Mutating a helical minibinder against endoribonuclease YbeY

The binder covered a largely acidic surface of the clostridial endoribonuclease YbeY, made up of several strands, one helix and neighboring loops, with hydrophobic side chains scattered among the carboxylates. All structures and outcomes were computed, so every statement about binding is a prediction from a modeled interface, not a measurement.

Target sequence: MEIYIENIQDKIEVTPNLEKIINDAVKTSMEIEEFDIQSEVSILLVDDEKIREINNEHRHIDKATDVLSFPVVDMHEGEILSNEGDFDLDEDLLLLGDIIISLETAKSQAAEYGHSFEREIAFLTTHGVFHLLGYDHMEKEEEEKMLGKQELVLRKLGLVRNEK

Starting binder sequence: MRDREPDRERDRRFRELRRELYREAKQQARLYVDGRVSLREAIEALARVVRRYAEQGVLNEWFVEHSQEEVHARLIRRYAERERRRRRRRR

A model of the two together, with the target as the first chain:
């Protein structure tokens, strides 16, 4: 599996530990889905201004956003819907798509929700991965399934809320 | 109730763009590693893919103009490095 992380913002420090958390969140999400195809994921770390620019094509929904996902593969809940034609069985990795995360929004949301910045980044990364795998929360049952899998990922990473 | 149909069509078209763009980036990176194209030529090939989709209304024209070369150069370098790694592993 290839995970490409690019940082193009300078407002929030990106440490090696933060990059490890993102890598682990992607890998754990893929493991939970049992997705065996050799894959790659592209992750872009941005500020609020940049994610607004990238989201400009969604002008009809004028909302701030914490994460954007741009799938390359047509999928439904971990199953490829159409892989003939463009997906030769040559040695290339299957690119699932792009995940774009605003580190500024993630930091403010972590503070608001009362958990660590690292947990918020892991959550947003995981959320993006499940979107690339074709999870949708248009239906309540689908939303509950997706959220349950996301929480399982966070639990496996040891990034649950500190409760006693 | 489902989302609006135009949003789904735009998402499908954008998915097609991203797929074609990454395919082109990988092809151009191989040519670049072989010395058969310059970095500039490889970047222009990606720009042509984006322009085709922008003319069809898939992307915001402002976004296309302000981010292409830097993003495209990164993609070419990314896949050029991956191709060099693959060639080093082959014996």
């Amino acid at each position: 599996m290839e995970i490409y992380i690019e940082n193009i913002q300078d407002k929030i420090e990106v440490t090696p530990n933060l990059e490890k958390i993102i890598n682990d969140a992607v890998k754990t999400s893929m493991e939970i889905e049992e997705f065996d195809i050799q894959s790659e994921v592209s992750i872009l770390l941005v500020d609020d201004e940049k994610i607004r620019e990238i989201n400009n094509e969604h002008r009809h929904i004028d909302k701030a956003t914490d994460v954007l996902s741009f799938p390359v593969v047509d999928m439904h809940e971990g199953e490829i819907l159409s892989n003939e034609g463009d997906f030769d069985l040559d040695e290339d990795l299957l690119l699932l798509g792009d995940i774009i995360i605003s580190l500024e929004t993630a930091k403010s949301q972590a503070a608001e929700y009362g958990h660590s910045f690292e947990r918020e980044i892991a959550f947003l990364t995981t959320h993006g991965v499940f979107h690339l795998l074709g999870y949708d929360h248009m239906e309540k049952e689908e939303e509950e399934k997706m959220l349950g899998k996301q929480e399982l990922v966070l639990r496996k990473l040891g990034l649950v809320r500190n409760e006693k | 109730m489902r989302d609006r149909e135009p949003d789904r069509e735009r998402d499908r078209r954008f998915r097609e763009l991203r797929r074609e763009l990454y395919r082109e980036a990988k092809q151009q990176a191989r040519l670049y590693v072989d010395g058969r194209v310059s970095l500039r030529e490889a970047i222009e090939a990606l720009a042509r893919v984006v322009r085709r989709y922008a003319e069809q209304g898939v992307l915001n024209e402002w976004f296309v103009e302000h981010s292409q070369e830097e993003v495209h150069a990164r993609l070419i370098r990314r896949y050029a490095e991956r191709e060099r790694r693959r060639r080093r592993r082959r014996r």

The 91-residue binder engaged the target through two helices. From helix 1, Phe14 lay against target Phe70, Arg18 and Tyr22 converged on target Asp98, and Lys26 paired with target Glu40. From helix 3, Arg74, Arg78, Arg82 and Arg85 met target Glu6, Glu40 and Glu2. Each round mutated the best design so far, called the baseline.

Round 1. The R15D/R18Y variant was predicted to bind far less avidly than the baseline. Binder Arg15 had rested against target Pro71, Val72 and Asp74, while Arg18 formed a salt bridge with target Asp98. The variant could not be placed reliably. Removing two positive charges and adding a carboxylate probably suited this acidic patch poorly.

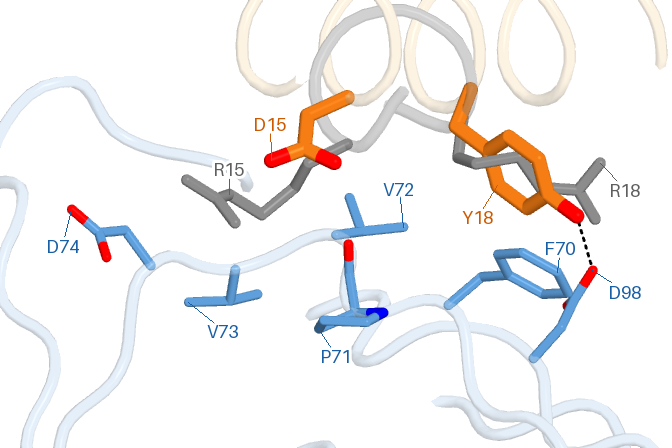
R15D and R18Y near target Pro71, Val72, Asp74 and Asp98, with old side chains gray, new ones orange and target residues blue. In every panel, a dashed line is a polar contact in that particular model; the text goes by what most predictions agree on, which may be fewer bonds.

Round 2. Carrying N60S and H66R, the binder formed a stronger predicted interaction than the baseline, and both mutations were kept. In a binder loop, Asn60 had lacked a steady partner, whereas Ser60 hydrogen-bonded to target Glu57 through both backbone and side chain. Neither histidine nor arginine at binder position 66 made a lasting contact. The small hydroxyl side chain was thus the likelier source of the gain, although the added positive charge may have helped.

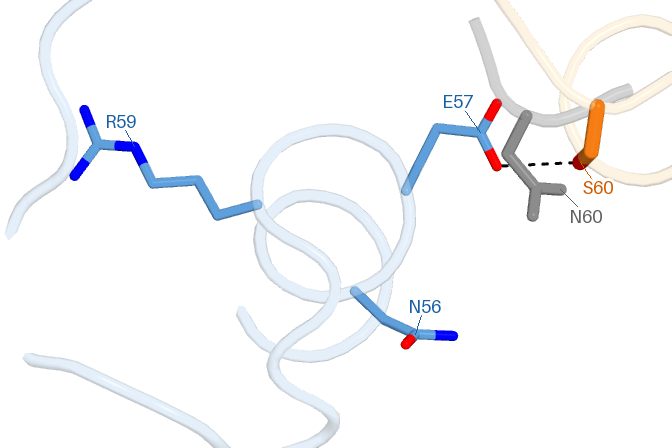
N60S beside target Asn56, Glu57 and Arg59.

Round 3. The predicted affinity of the R10P/R19H variant came out far behind the baseline. Pro10 lost the hydrogen bond from binder Arg10 to the backbone of target Glu57. His19 still touched target Val72 but gave up a salt bridge to target Glu84, and the binder shifted. Proline, which lacks a backbone amide hydrogen, may also have distorted helix 1.

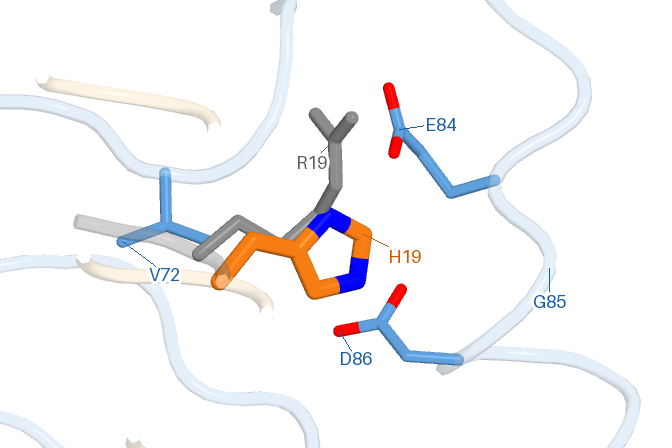
R19H near target Val72 and Glu84.

Round 4. The F63Y/R74K variant was expected to bind less avidly than the baseline. In helix 3, Phe63 had lain against target Ile54 and Glu57, but Tyr63 found no stable contact, perhaps because its hydroxyl fitted poorly there. Lys74 preserved the salt bridge to target Glu6 without arginine's packing. The binder moved, bringing its Trp62 onto target Ile54 and breaking the hydrogen bonds of its Ser60.

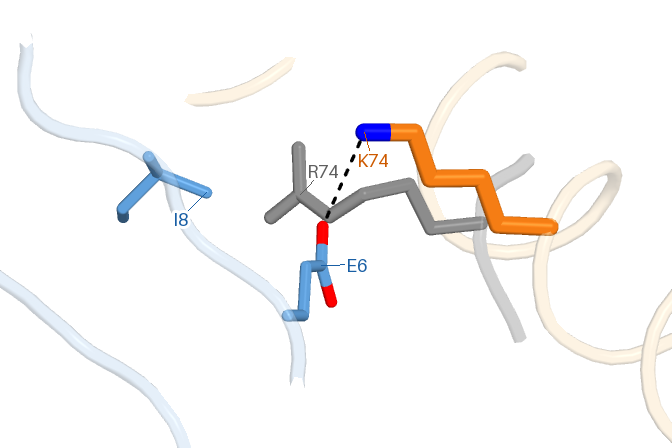
R74K beside target Glu6 and Ile8.

Round 5. With R82M and R86L, the modeled interaction was far weaker than that of the baseline. Late in helix 3, Arg82 had bonded to target Tyr4 and Glu40, and Arg86 to target Glu91. In the shifted complex, Met82 settled against target Glu2 and Leu93, while Leu86 only grazed target Asp92. Nonpolar packing apparently could not replace the lost charge pairs.

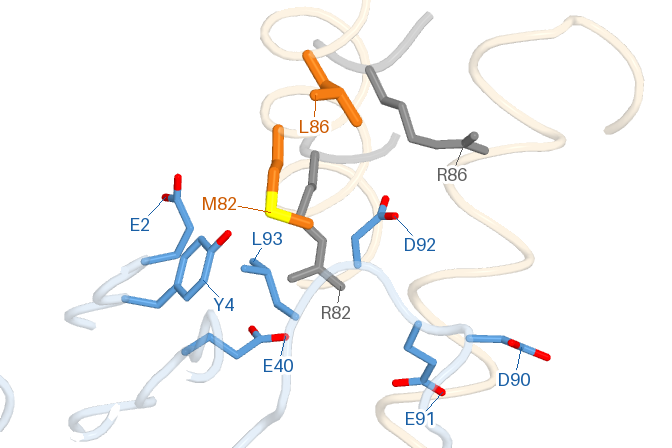
R82M and R86L among target Glu2, Tyr4, Glu40, Glu91, Asp92 and Leu93.

Round 6. The computed affinity of the R19V/W62V variant came out about even with the baseline, which was retained. Val19 lost arginine's salt bridge to target Glu84 and only brushed target Val72 and Asp88. Val62 gave up tryptophan's marginal contact with target Glu53. Both original side chains seemed dispensable, although a new salt bridge from binder Arg82 to target Asp90 may have masked a cost.

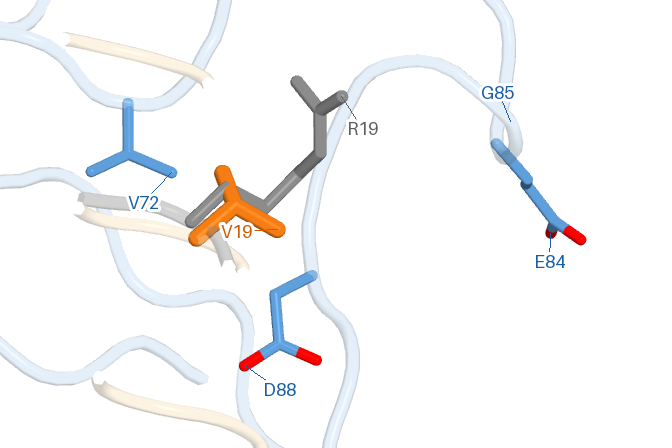
R19V near target Val72, Glu84 and Asp88.

Round 7. The R10V/R18A variant was predicted to bind much less avidly than the baseline. Binder Arg18 had paired with target Asp98, hydrogen-bonded to the target backbone at Phe70 and Pro71, and packed against Phe70 and Val72. Alanine, short and nonpolar, scarcely reached Val72. Val10 also lost the bond to target Glu57, and the binder shifted, so the cost could not be assigned to one position.

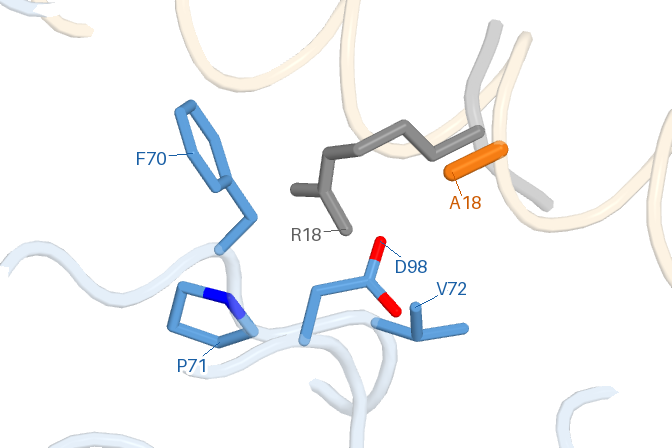
R18A facing target Phe70, Pro71, Val72 and Asp98.

Round 8. Carrying R74H and R85K, the binder formed a far weaker predicted interaction than the baseline. His74 still lay against target Glu6 but made no salt bridge, as expected of a mostly neutral side chain. Lys85 kept its charge yet failed to hold target Glu2, suggesting that arginine's reach mattered. Binder Arg78 also lost its hydrogen bond to target Ser42.

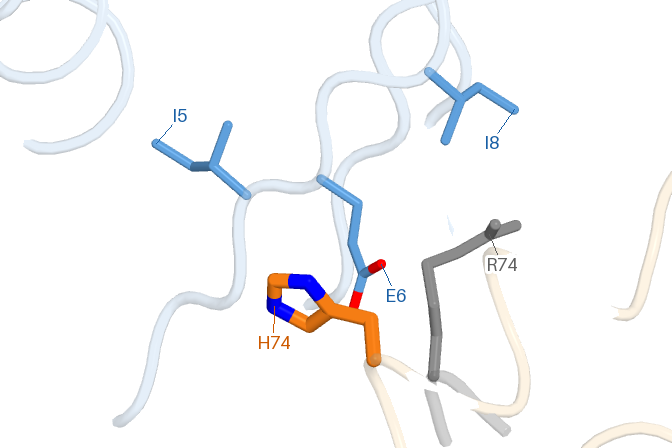
R74H beside target Ile5, Glu6 and Ile8.

Round 9. Set against the baseline, the predicted affinity of the R10M/R18E variant fell far behind. No dependable binding arrangement emerged, so the new contacts were unknown. Methionine could not donate the hydrogen bond that binder Arg10 had made, and glutamate at binder position 18 would probably have repelled target Asp98, arginine's former partner.

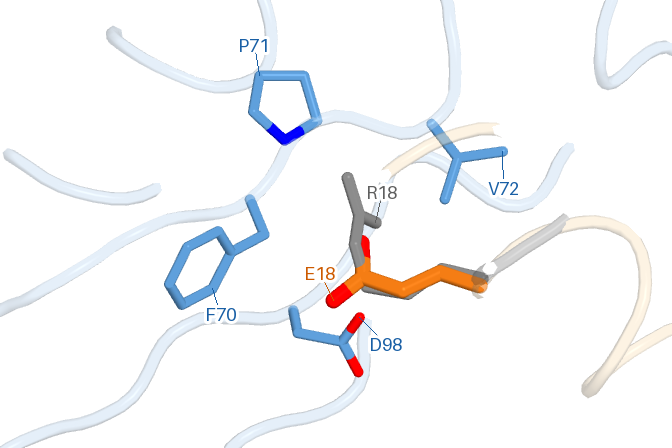
R18E, laid onto the baseline pose, near target Phe70, Val72 and Asp98.

Round 10. The R30S/R78D variant was expected to bind far less avidly than the baseline. Binder Arg30 had paired with target Asp90, while Arg78 lay against target Tyr4 and bonded to target Glu6 and Ser42. The variant's position on the target was uncertain. Both salt bridges were presumably lost, with Asp78 bringing a like charge toward target Glu6.

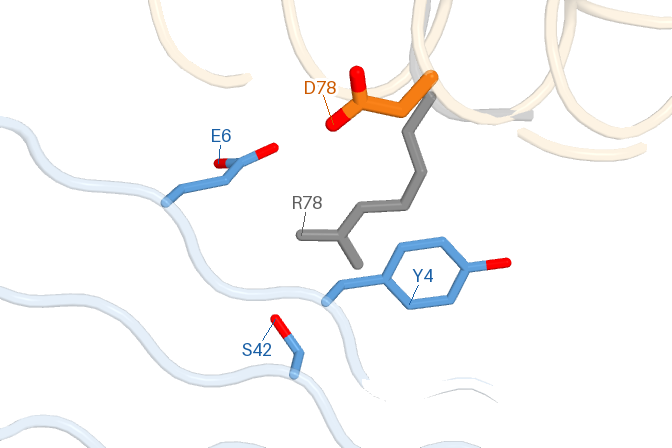
R78D, laid onto the baseline pose, near target Tyr4, Glu6 and Ser42.

Round 11. With F14L and Y79W, the computed interaction was much weaker than that of the baseline. Binder Phe14 had nestled against target His58 and Phe70, and Tyr79 had hydrogen-bonded to target Glu40. Again, no reliable complex was obtained. Leucine may have fitted the two target rings poorly, while tryptophan added bulk and lacked tyrosine's hydroxyl.

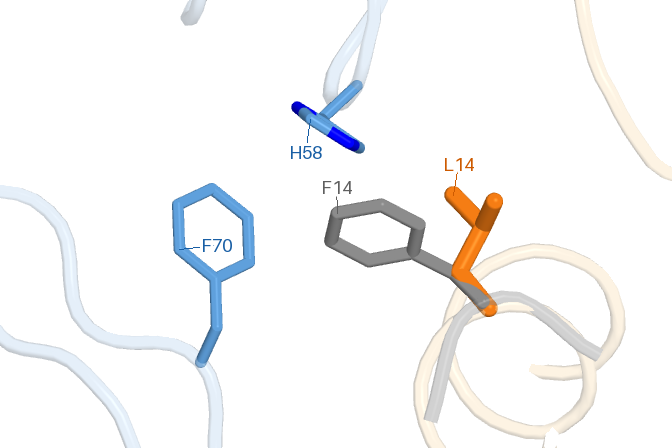
F14L beside target His58 and Phe70.

Round 12. The predicted affinity of the R10N/R15F variant trailed the baseline by a wide margin. Asn10 bonded to the target backbone at His58 instead of Glu57. Phe15 spread across target Pro71 through Asp74 but lost arginine's salt bridge to Asp74. The binder shifted and its Ser60 released target Glu57, losses that apparently outweighed the new contacts.

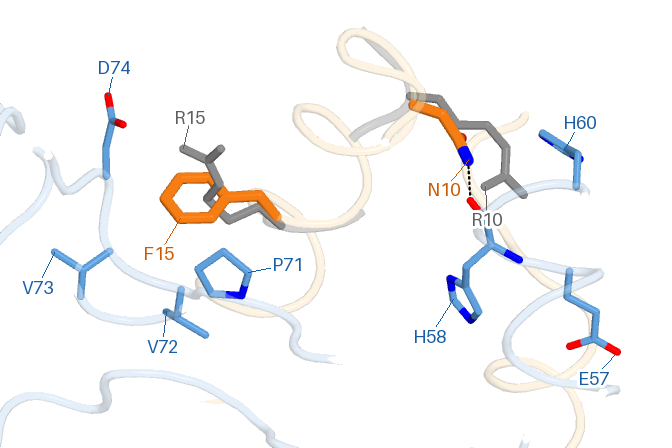
R10N and R15F near target Glu57, His58 and Pro71 through Asp74.

Round 13. The K26F/R86W variant was predicted to bind far less avidly than the baseline. Binder Lys26 and Arg86 had formed salt bridges with target Glu40 and Glu91, respectively. Phe26 instead leaned on target Asp92, and Trp86 found no steady partner. As the binder moved, its Arg78 also lost the salt bridge to target Glu6. Aromatic bulk seemed a poor substitute for charge here.

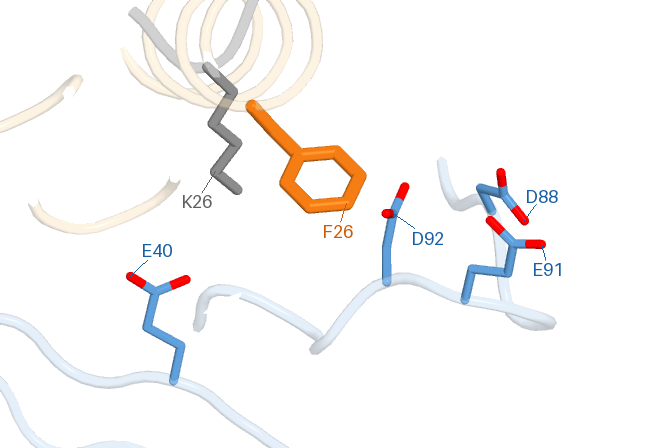
K26F among target Glu40, Asp88, Glu91 and Asp92.

Round 14. Carrying R10N and Y22R, the binder formed a far weaker modeled interaction than the baseline. Arg22 kept tyrosine's contact with target Leu95 but, despite its positive charge, no longer engaged target Asp98. Asn10 only skimmed target Glu57. The binder shifted, and new hydrophobic contacts from its Trp62 apparently did not offset losses at its Lys26, Ser60 and Phe63.

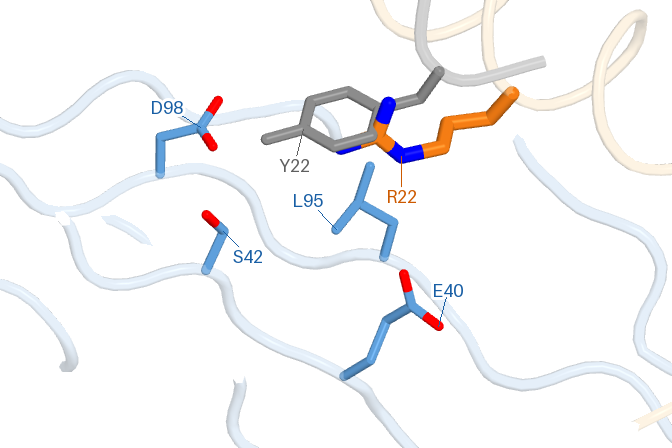
Y22R near target Glu40, Ser42, Leu95 and Asp98.

Round 15. The predicted affinity of the W62A/S67N variant came out ahead of the baseline, and both mutations were kept. In helix 3, Ser67 had hardly reached target Lys50. The longer Asn67, whose amide both donates and accepts hydrogen bonds, bonded to target Lys50 and Glu53. Ala62 gave up only a glancing contact with Glu53, against which binder Phe63 now packed. The new bonds plausibly explained the gain, though removing tryptophan may have contributed.

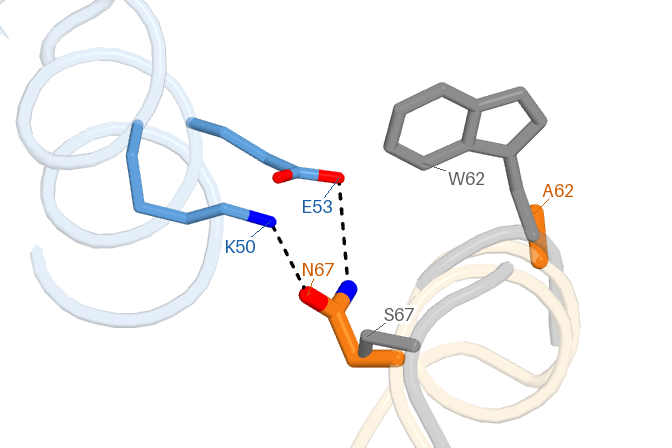
W62A and S67N beside target Lys50 and Glu53.

Round 16. The Y22K/R78Q variant was expected to bind far less avidly than the new baseline. Lys22 lacked tyrosine's ring but still touched target Leu95, paired with target Asp98 and hydrogen-bonded to target Ser42. Gln78 stayed against target Tyr4 but lost arginine's bonds to target Glu6 and Ser42, which made binder position 78 the likelier source of the loss.

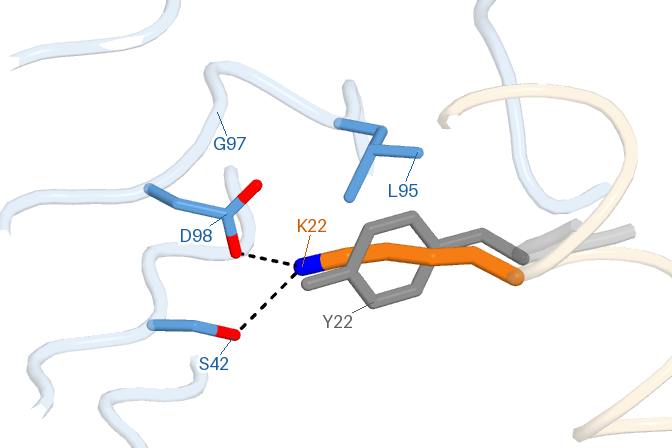
Y22K near target Ser42, Leu95 and Asp98.

Round 17. With R4P and R78Q, the predicted interaction was far weaker than that of the baseline. Binder position 4 made no steady contact before or after, while Gln78 again retained only the packing against target Tyr4. The repeated result suggested that arginine's bonds to target Glu6 and Ser42 were important, although proline could have had its own effect on helix 1.

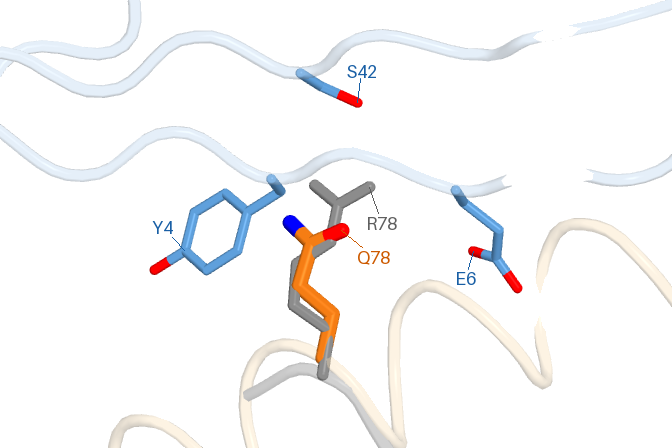
R78Q beside target Tyr4, Glu6 and Ser42.

The best design came from round 15. It carried N60S, W62A, H66R and S67N, had a confidently modeled interface, and was predicted to bind far better than the starting binder.

Final binder sequence: MRDREPDRERDRRFRELRRELYREAKQQARLYVDGRVSLREAIEALARVVRRYAEQGVLSEAFVERNQEEVHARLIRRYAERERRRRRRRR

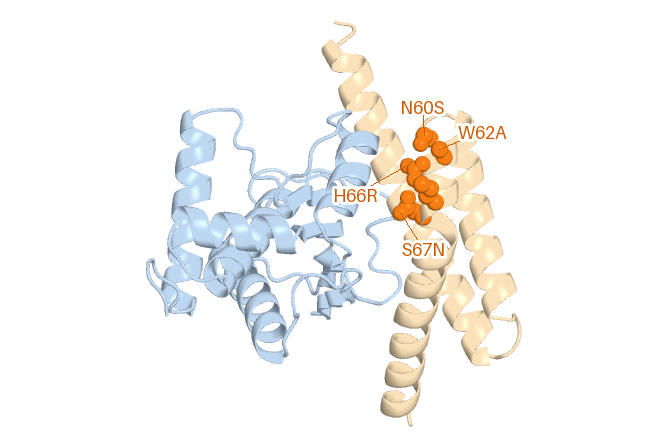
The final complex, with the target pale blue, the binder pale orange and side chains that differ from the start as orange spheres.

The predictions favored a binder that met the target's carboxylates with long, positive side chains. The evidence was strongest for binder Arg18, facing target Asp98, and Arg78, facing target Tyr4, Glu6 and Ser42. Binder Lys26, Arg74, Arg82, Arg85 and Arg86 extended this charge pairing. Aromatic residues were favored alongside them: Phe14 against target His58 and Phe70, Tyr22 against target Leu95 and Asp98, Phe63 against target Ile54, and Tyr79 bonded to target Glu40. Because mutations came in pairs, these individual roles remained inferences.

The predicted gains lay along the target helix, where compact polar residues, binder Ser60 and Asn67, bonded to target Glu57, Lys50 and Glu53, and binder Arg66 eventually paired with Glu53. Binder positions 19 and 62 tolerated smaller side chains. The predictions argued against placing acidic residues opposite the target's carboxylates, trading the main salt bridges for hydrophobic bulk and, less certainly, putting proline in helix 1.